Side-chain swaps in a nanobody against a putative zinc-binding protein

The target was a putative zinc-binding protein from Pseudodesulfovibrio, or possibly one domain of it. Its site comprised a loop, the neighbouring helices and part of a strand.

Target sequence: MAGDPKFAKLIFSCSGCADVGEIADQTARRLTRDGVGRMFCLASMAAGIEKKIKIAQDADKVLVMDGCPLDCASKTLAAADIPWTARLRMTDQGFDKGESPATPERIDLAADIARKAFES

Starting nanobody (VHH) sequence: QVQLVESGGGLVQAGGSLRLSCAASGIDLRYSILAWYRQDPGKQRALVARIGARGRTKYDDSVKGRFTISRDNAKNTVHLQMNSLKPEDTAVYYCNALDYSYLEHYWGQGTQVTVSS

The predicted pose of the binder on its target:
Amino acid sequence: MAGDPKFAKLIFSCSGCADVGEIADQTARRLTRDGVGRMFCLASMAAGIEKKIKIAQDADKVLVMDGCPLDCASKTLAAADIPWTARLRMTDQGFDKGESPATPERIDLAADIARKAFES
Amino acid sequence: QVQLVESGGGLVQAGGSLRLSCAASGIDLRYSILAWYRQDPGKQRALVARIGARGRTKYDDSVKGRFTISRDNAKNTVHLQMNSLKPEDTAVYYCNALDYSYLEHYWGQGTQVTVSS
Repeated sequence: MAGDPKFAKLIFSCSGCADVGEIADQTARRLTRDGVGRMFCLASMAAGIEKKIKIAQDADKVLVMDGCPLDCASKTLAAADIPWTARLRMTDQGFDKGESPATPERIDLAADIARKAFES
Repeated sequence: QVQLVESGGGLVQAGGSLRLSCAASGIDLRYSILAWYRQDPGKQRALVARIGARGRTKYDDSVKGRFTISRDNAKNTVHLQMNSLKPEDTAVYYCNALDYSYLEHYWGQGTQVTVSS
């Protein structure tokens, strides 16, 4: 598991319940389909699933994406002792909570931003 | 204002030992993932050792069994005990903290380690 190239680049997003959280979630899925990284299960970090936590701790790169300033995904990773190499918050990227439905155009824009942050 | 200050670098003969220390101010290291990185000229920084807030460690394969990362939460410091040093260990070493309260990486200014043959 450790050192498996399948888990070398991991992506975490918040649950996606708000519109900006949905943008974060859909962006993580888009980057996974595009082969940029692999979306990993945030809930398993919060649940304390040790096998998955060790995989996340051993990754070469970790992108964490939150929708809003509550930073739930980032705080979940911190509580599980998982470092990240890049962190984004959608409300810092020009998406206003409550005014940013997760349209294909917004997901395209968020994916470009996230790809650059992750691959830099 | 967060500061990390490294100390303990220097010149040492191959086979020798050094102990690097990093003192933090402006953050409480109890709530941080701590690491030592090295940088070779013209290259990006590379992870040498990491220790989580709960004590889990990770080491680069090249230093396993020779280097030990530790934290002293009472003194707000992190250390790297470097034993059986080789000329290949020559680099600038940086202290890093990923702080859970600020959700940010913080870096020291670096300390030179030089291992002569």

Residues are numbered sequentially along each chain, not by an antibody scheme. The binder initially covered the target's D81–W84 loop, with CDR2 reaching helical Q57 and D58 of the target, and CDR3 reaching its helical S74 and A78 and strand residue R87. All structures and changes in binding were computed, and none was measured. Each trial was made on, and compared with, the best design so far, called the parent sequence.

1. The swaps were I33→L in CDR1 and Y100→L in CDR3. I33 had rested on target D81, I82 and P83, while Y100 had lain against target A78 and hydrogen-bonded to its backbone and to D81. The substitutions greatly reduced predicted affinity and were dropped. No reliable complex emerged. Losing the aromatic ring may have mattered, but the swaps were not separated.

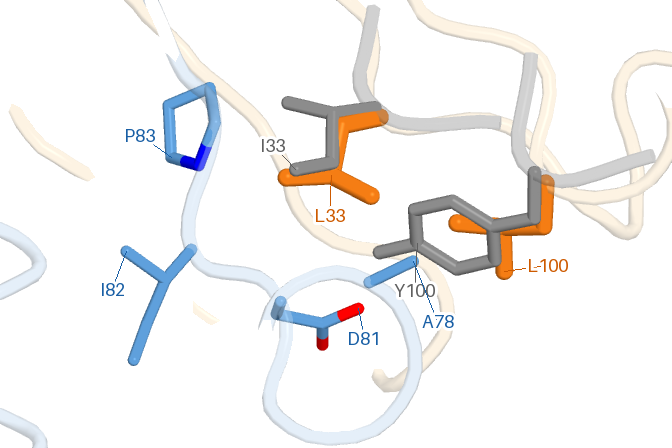
I33→L and Y100→L, with old side chains gray, new ones orange, and target A78, D81, I82 and P83 blue. Here and below, any dashes link polar atoms that lie close in one sampled model; the text counts only contacts that most of the models share.

2. R54→K in CDR2 was paired with L103→A in CDR3. R54 had hydrogen-bonded to target A79 and D81; L103 had touched target D71, S74 and W84 and made a backbone hydrogen bond to R87. Where these swaps were made, modelled affinity fell steeply, and the parent sequence stood. The binder could not be placed with confidence, perhaps because alanine covers less surface and lysine offers fewer hydrogen-bonding geometries.

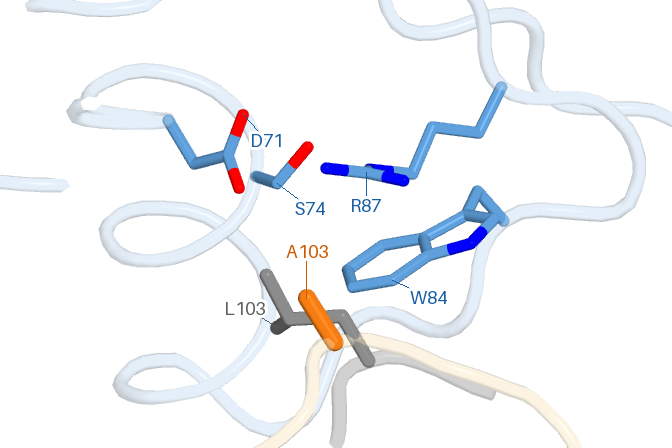
L103→A beside target D71, S74, W84 and R87.

3. L103→Y alone replaced the leucine lying against target D71, S74 and W84. The variant's computed affinity was far lower than that of the parent sequence, which was kept. No dependable binding mode was found, suggesting that this patch accommodated leucine more readily than a larger, rigid ring with a polar tip.

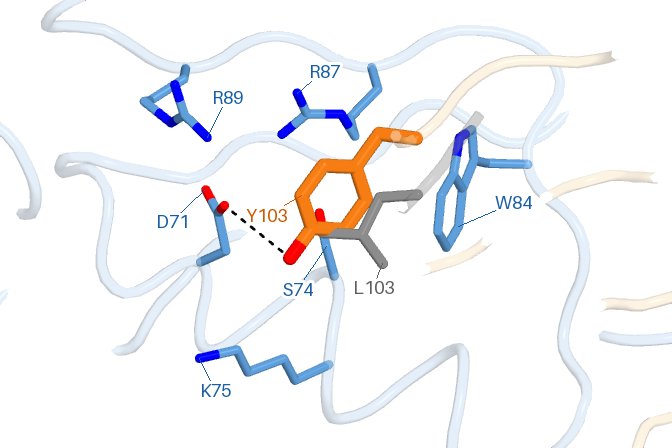
L103→Y with target D71, S74, K75, W84, R87 and R89.

4. CDR2 received R50→T, G52→Y, R56→F and K58→R. R50 and K58 had hydrogen-bonded to the target backbone at Q57 and D58 respectively, R56 had leaned on target Q57, and G52 had grazed target D81. Introduced into the parent sequence, these changes severely impaired predicted binding and were discarded. With the pose uncertain, lost hydrogen bonds and aromatic crowding were both possible causes.

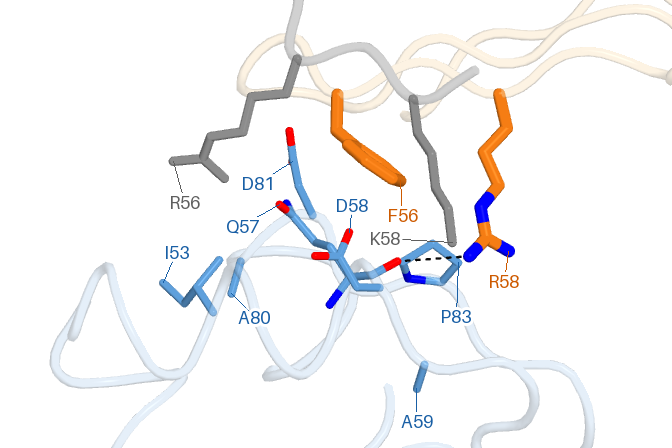
R56→F and K58→R with target I53, Q57, D58, A59, A80, D81 and P83.

5. This trial combined R54→S, K58→N, L98→I and E104→L. R54 had bonded to target A79 and D81, and K58 to target D58; in CDR3, L98 had covered target P83 and W84, and E104 had brushed target R87. Under these swaps the modelled interface became much weaker, so none was retained. No trustworthy pose remained. The shorter CDR2 side chains may have failed to reach the target backbone.

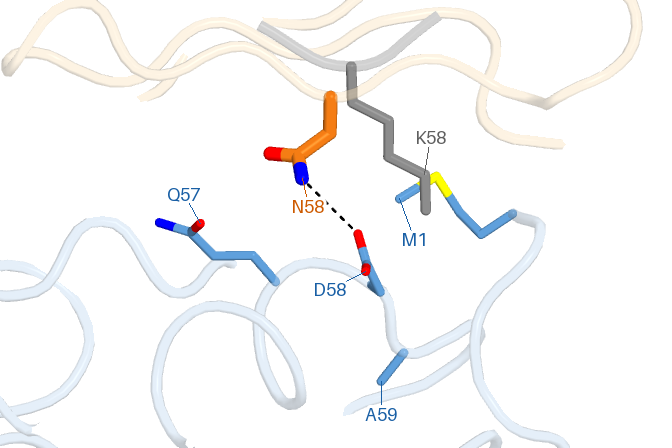
K58→N near target M1, Q57, D58 and A59.

6. R54→S was next joined by L98→F, altering the arginine bonded to target A79 and D81 and the leucine over target P83 and W84. Checked in silico, the pair looked like a major downgrade and was set aside. Its placement was unresolved. R54→S was shared with the previous trial, but both trials also changed L98, leaving either position suspect.

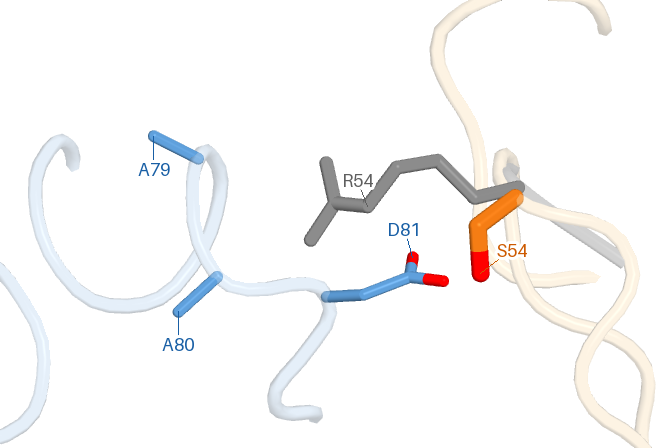
R54→S, laid onto the parent's pose, with target A79, A80 and D81.

7. G52→L added a side chain where glycine had scarcely met target D81. The substitution enhanced predicted affinity and entered the parent sequence. L52 lay against target Q57 and D81, while binder R54 gained packing against target D81 and binder D61 formed a salt bridge with target K6. Leucine probably filled vacant space between the target's helix and loop.

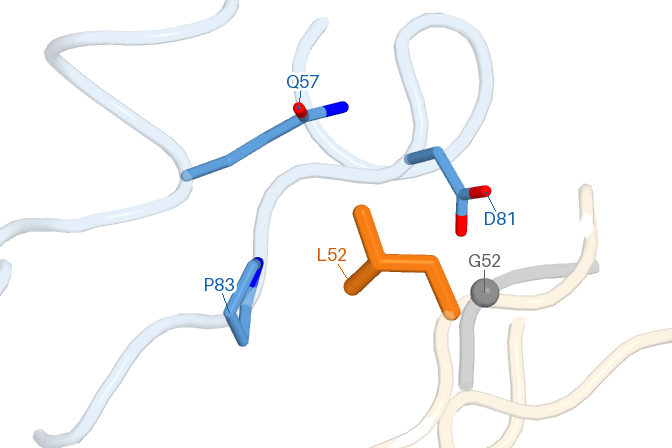
G52→L with target Q57, D81 and P83.

8. Y100→E replaced a tyrosine that had rested on target A78 and D81 and hydrogen-bonded to the latter. With this swap, computed affinity slipped, and tyrosine stayed. E100 only skimmed target A78, and contacts shifted elsewhere, with salt bridges both gained and lost. Glutamate probably suffered from lacking a broad packing face and bringing negative charge near target D81.

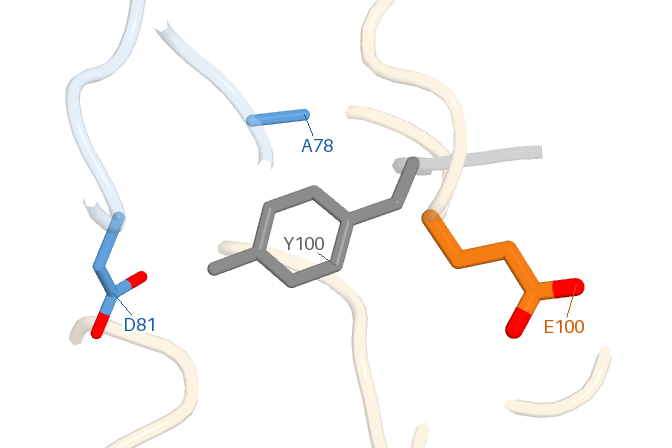
Y100→E beside target A78 and D81.

9. L52→H, A53→Q, K58→R and Y100→W came together. L52 had touched target Q57 and D81, the A53 backbone had bonded to target D81, K58 had bonded to target D58, and Y100 had engaged target A78 and D81. The variant's predicted affinity was much lower than that of the parent sequence, and it was abandoned. Without a credible pose, the contacts could not explain the loss.

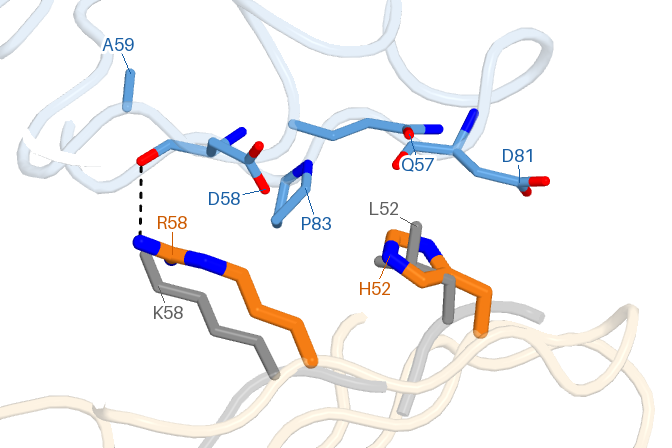
K58→R and L52→H with target Q57, D58, A59, D81 and P83.

10. R54→N shortened a residue that had hydrogen-bonded to the target's A79 backbone and had both touched and bonded to its D81. Swapped into the parent sequence, the change impaired modelled binding and was not kept. N54 preserved only its backbone bond to target D81. The salt bridge to target K6 also disappeared, although binder Y100 gained a bond to target I82. Arginine's reach appeared useful in this setting.

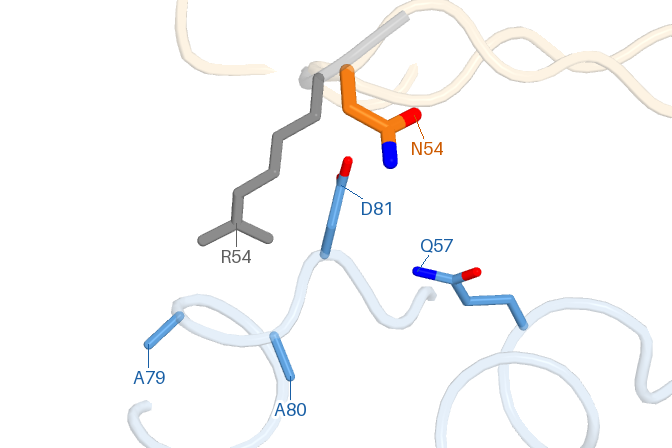
R54→N with target Q57, A79, A80 and D81.

11. L52→I and L103→P altered the leucines lying, respectively, on target Q57 and D81 and on target D71, S74 and W84. Under this pair the predicted interface became far weaker, and both leucines stayed. I52 no longer reached target Q57, and P103 lost target D71, though binder Y100 gained target A79. Reduced coverage at either swapped position could have contributed.

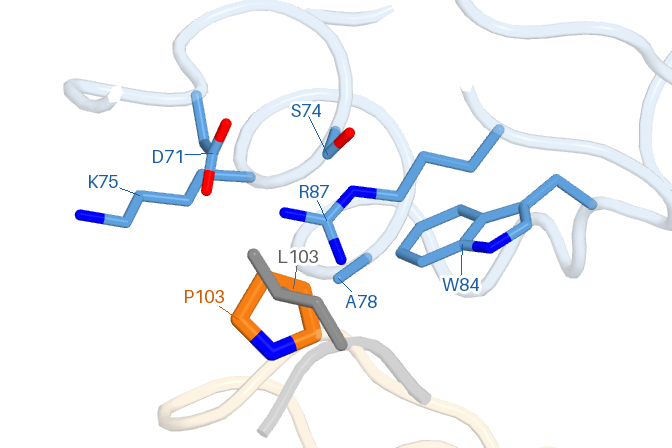
L103→P among target D71, S74, K75, A78, W84 and R87.

12. Y100→F was accompanied by S101→T. Y100 had contacted target A78 and D81, hydrogen-bonding to the latter, whereas S101 had no persistent partner. Assessed computationally, the pair looked like an upgrade and was carried forward. F100 lost the hydrogen bond but lay against target A78, D81 and now W84; T101 remained unengaged, and binder L103 lost target S74. Better hydrophobic packing by the ring was a plausible cause, although an indirect effect of threonine was not excluded.

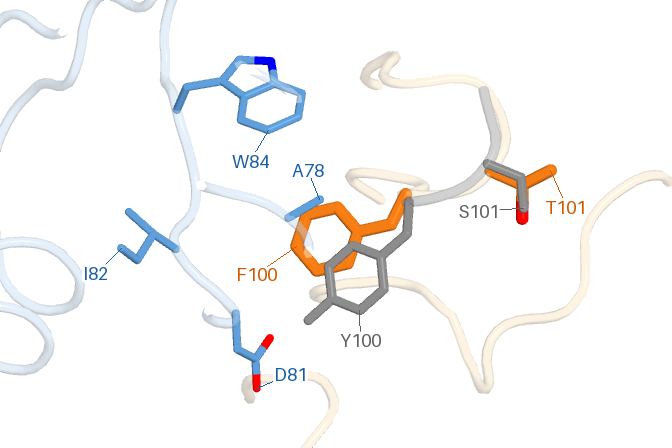
Y100→F and S101→T with target A78, D81, I82 and W84.

13. L29→F, I33→V, A53→V and Y102→R spanned all three CDRs. L29 had no lasting contact, I33 had rested on target I82 and P83, the A53 backbone had bonded to target D81, and Y102 had grazed target R87. Together the substitutions enhanced predicted affinity, giving a new parent sequence. V53 added packing against target D81, V33 kept only target P83, and neither F29 nor R102 consistently met the target. Binder K58 gained a salt bridge to target D60, and F100 reached target I82. Such gains may have outweighed the losses, which included binder R54's bond to target A79 and its packing against D81, but no single swap could be credited.

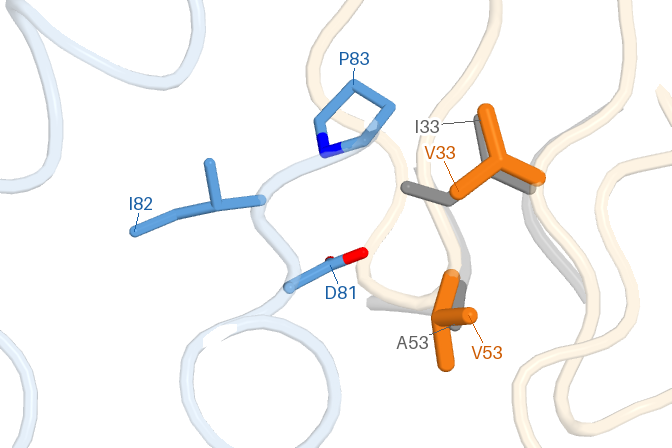
I33→V and A53→V with target D81, I82 and P83.

14. L52→N and R54→F changed a leucine seated on target Q57, D81 and P83 and an arginine whose backbone bonded to target D81. Where both were made, expected affinity dropped sharply, leaving the parent sequence in place. The complex was poorly defined. A shorter, polar asparagine may have been unable to replace leucine's packing, though the phenylalanine could also have interfered.

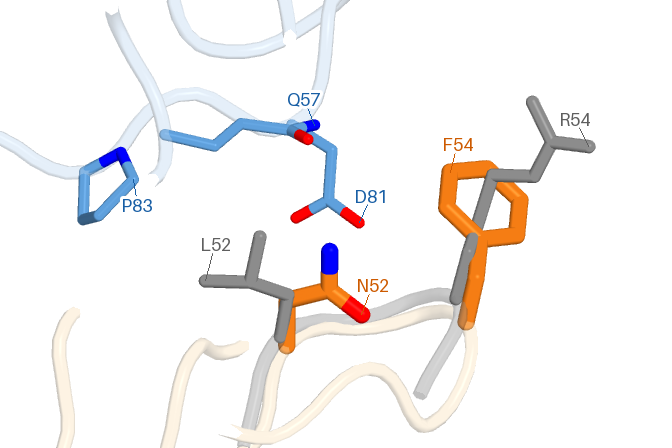
L52→N and R54→F, laid onto the parent's pose, with target Q57, D81 and P83.

15. Y31→R in CDR1 was combined with F100→Y. Y31 had lightly brushed target A78 and A79, while F100 had covered target A78 and D81 through W84. The variant's computed affinity seemed about the same as that of the parent sequence, which was retained. R31 only grazed target A78. Y100 hydrogen-bonded to target D81 and the I82 backbone but lost P83, and binder V53 lost its packing against target D81. Polar gains may have balanced packing losses.

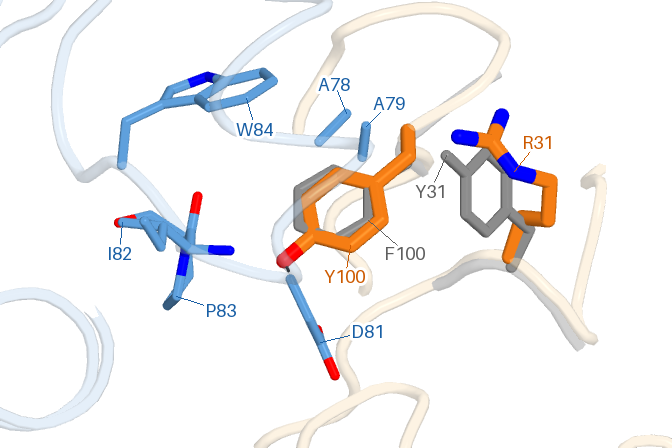
F100→Y and Y31→R with target A78, A79, D81, I82, P83 and W84.

16. The swaps were L52→F, R54→V, R56→T and L98→D. L52 had touched target Q57, D81 and P83, and R54 had bonded to target D81. R56 had lain against target Q57 and like-charged K54 while forming a salt bridge with target D58, and L98 had covered target P83 and W84. Placed in the parent sequence, the changes greatly impaired predicted binding and were rejected. No convincing pose was obtained. An acid on the hydrophobic loop and the loss of the salt bridge were both plausible costs.

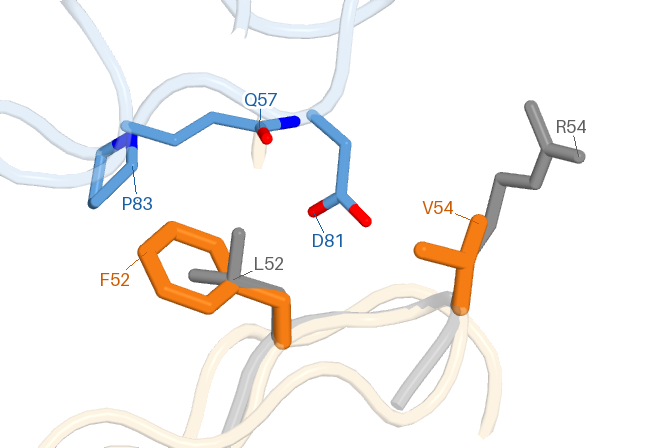
L52→F and R54→V, laid onto the parent's pose, with target Q57, D81 and P83.

The best design was that of trial 13, carrying L29→F, I33→V, G52→L, A53→V, Y100→F, S101→T and Y102→R. It was predicted to bind far better than the starting nanobody, through a confidently modelled interface.

Final sequence: QVQLVESGGGLVQAGGSLRLSCAASGIDFRYSVLAWYRQDPGKQRALVARILVRGRTKYDDSVKGRFTISRDNAKNTVHLQMNSLKPEDTAVYYCNALDFTRLEHYWGQGTQVTVSS

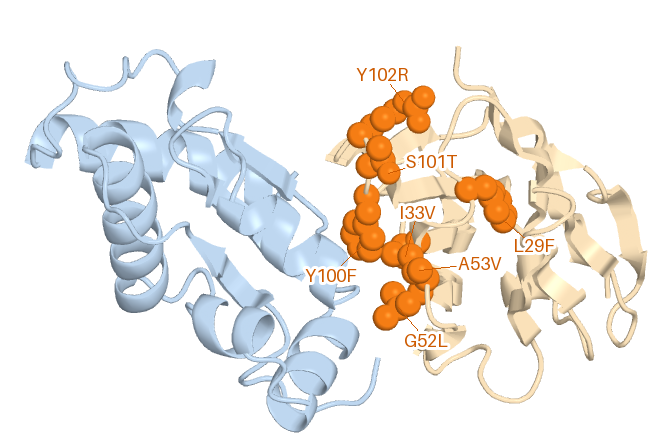
The whole final complex, with the target pale blue, the binder pale orange and side chains that differ from the start as orange spheres.

The predictions favoured a binder that covered the target's D81–W84 loop with hydrophobic side chains: V33, L52, V53, L98 and F100. Leucine at 52 was the only improvement isolated by a single swap. Position 100 was suited by phenylalanine or tyrosine, so the ring appeared more important than its hydroxyl, and position 103 favoured leucine against target D71, S74, W84 and R87. Around this core, the favoured design kept long basic side chains at binder positions 50, 54, 56 and 58, with R56 and K58 pairing with target D58 and D60. Backbone hydrogen bonds tied binder positions 53 and 54 to target D81, and 103 to target R87.

The predictions argued most directly against tyrosine at binder position 103, glutamate at 100 and asparagine at 54. Replacing L52, L98 or K58 also fared badly, but only in combination with other swaps, so the case for preserving each was less direct.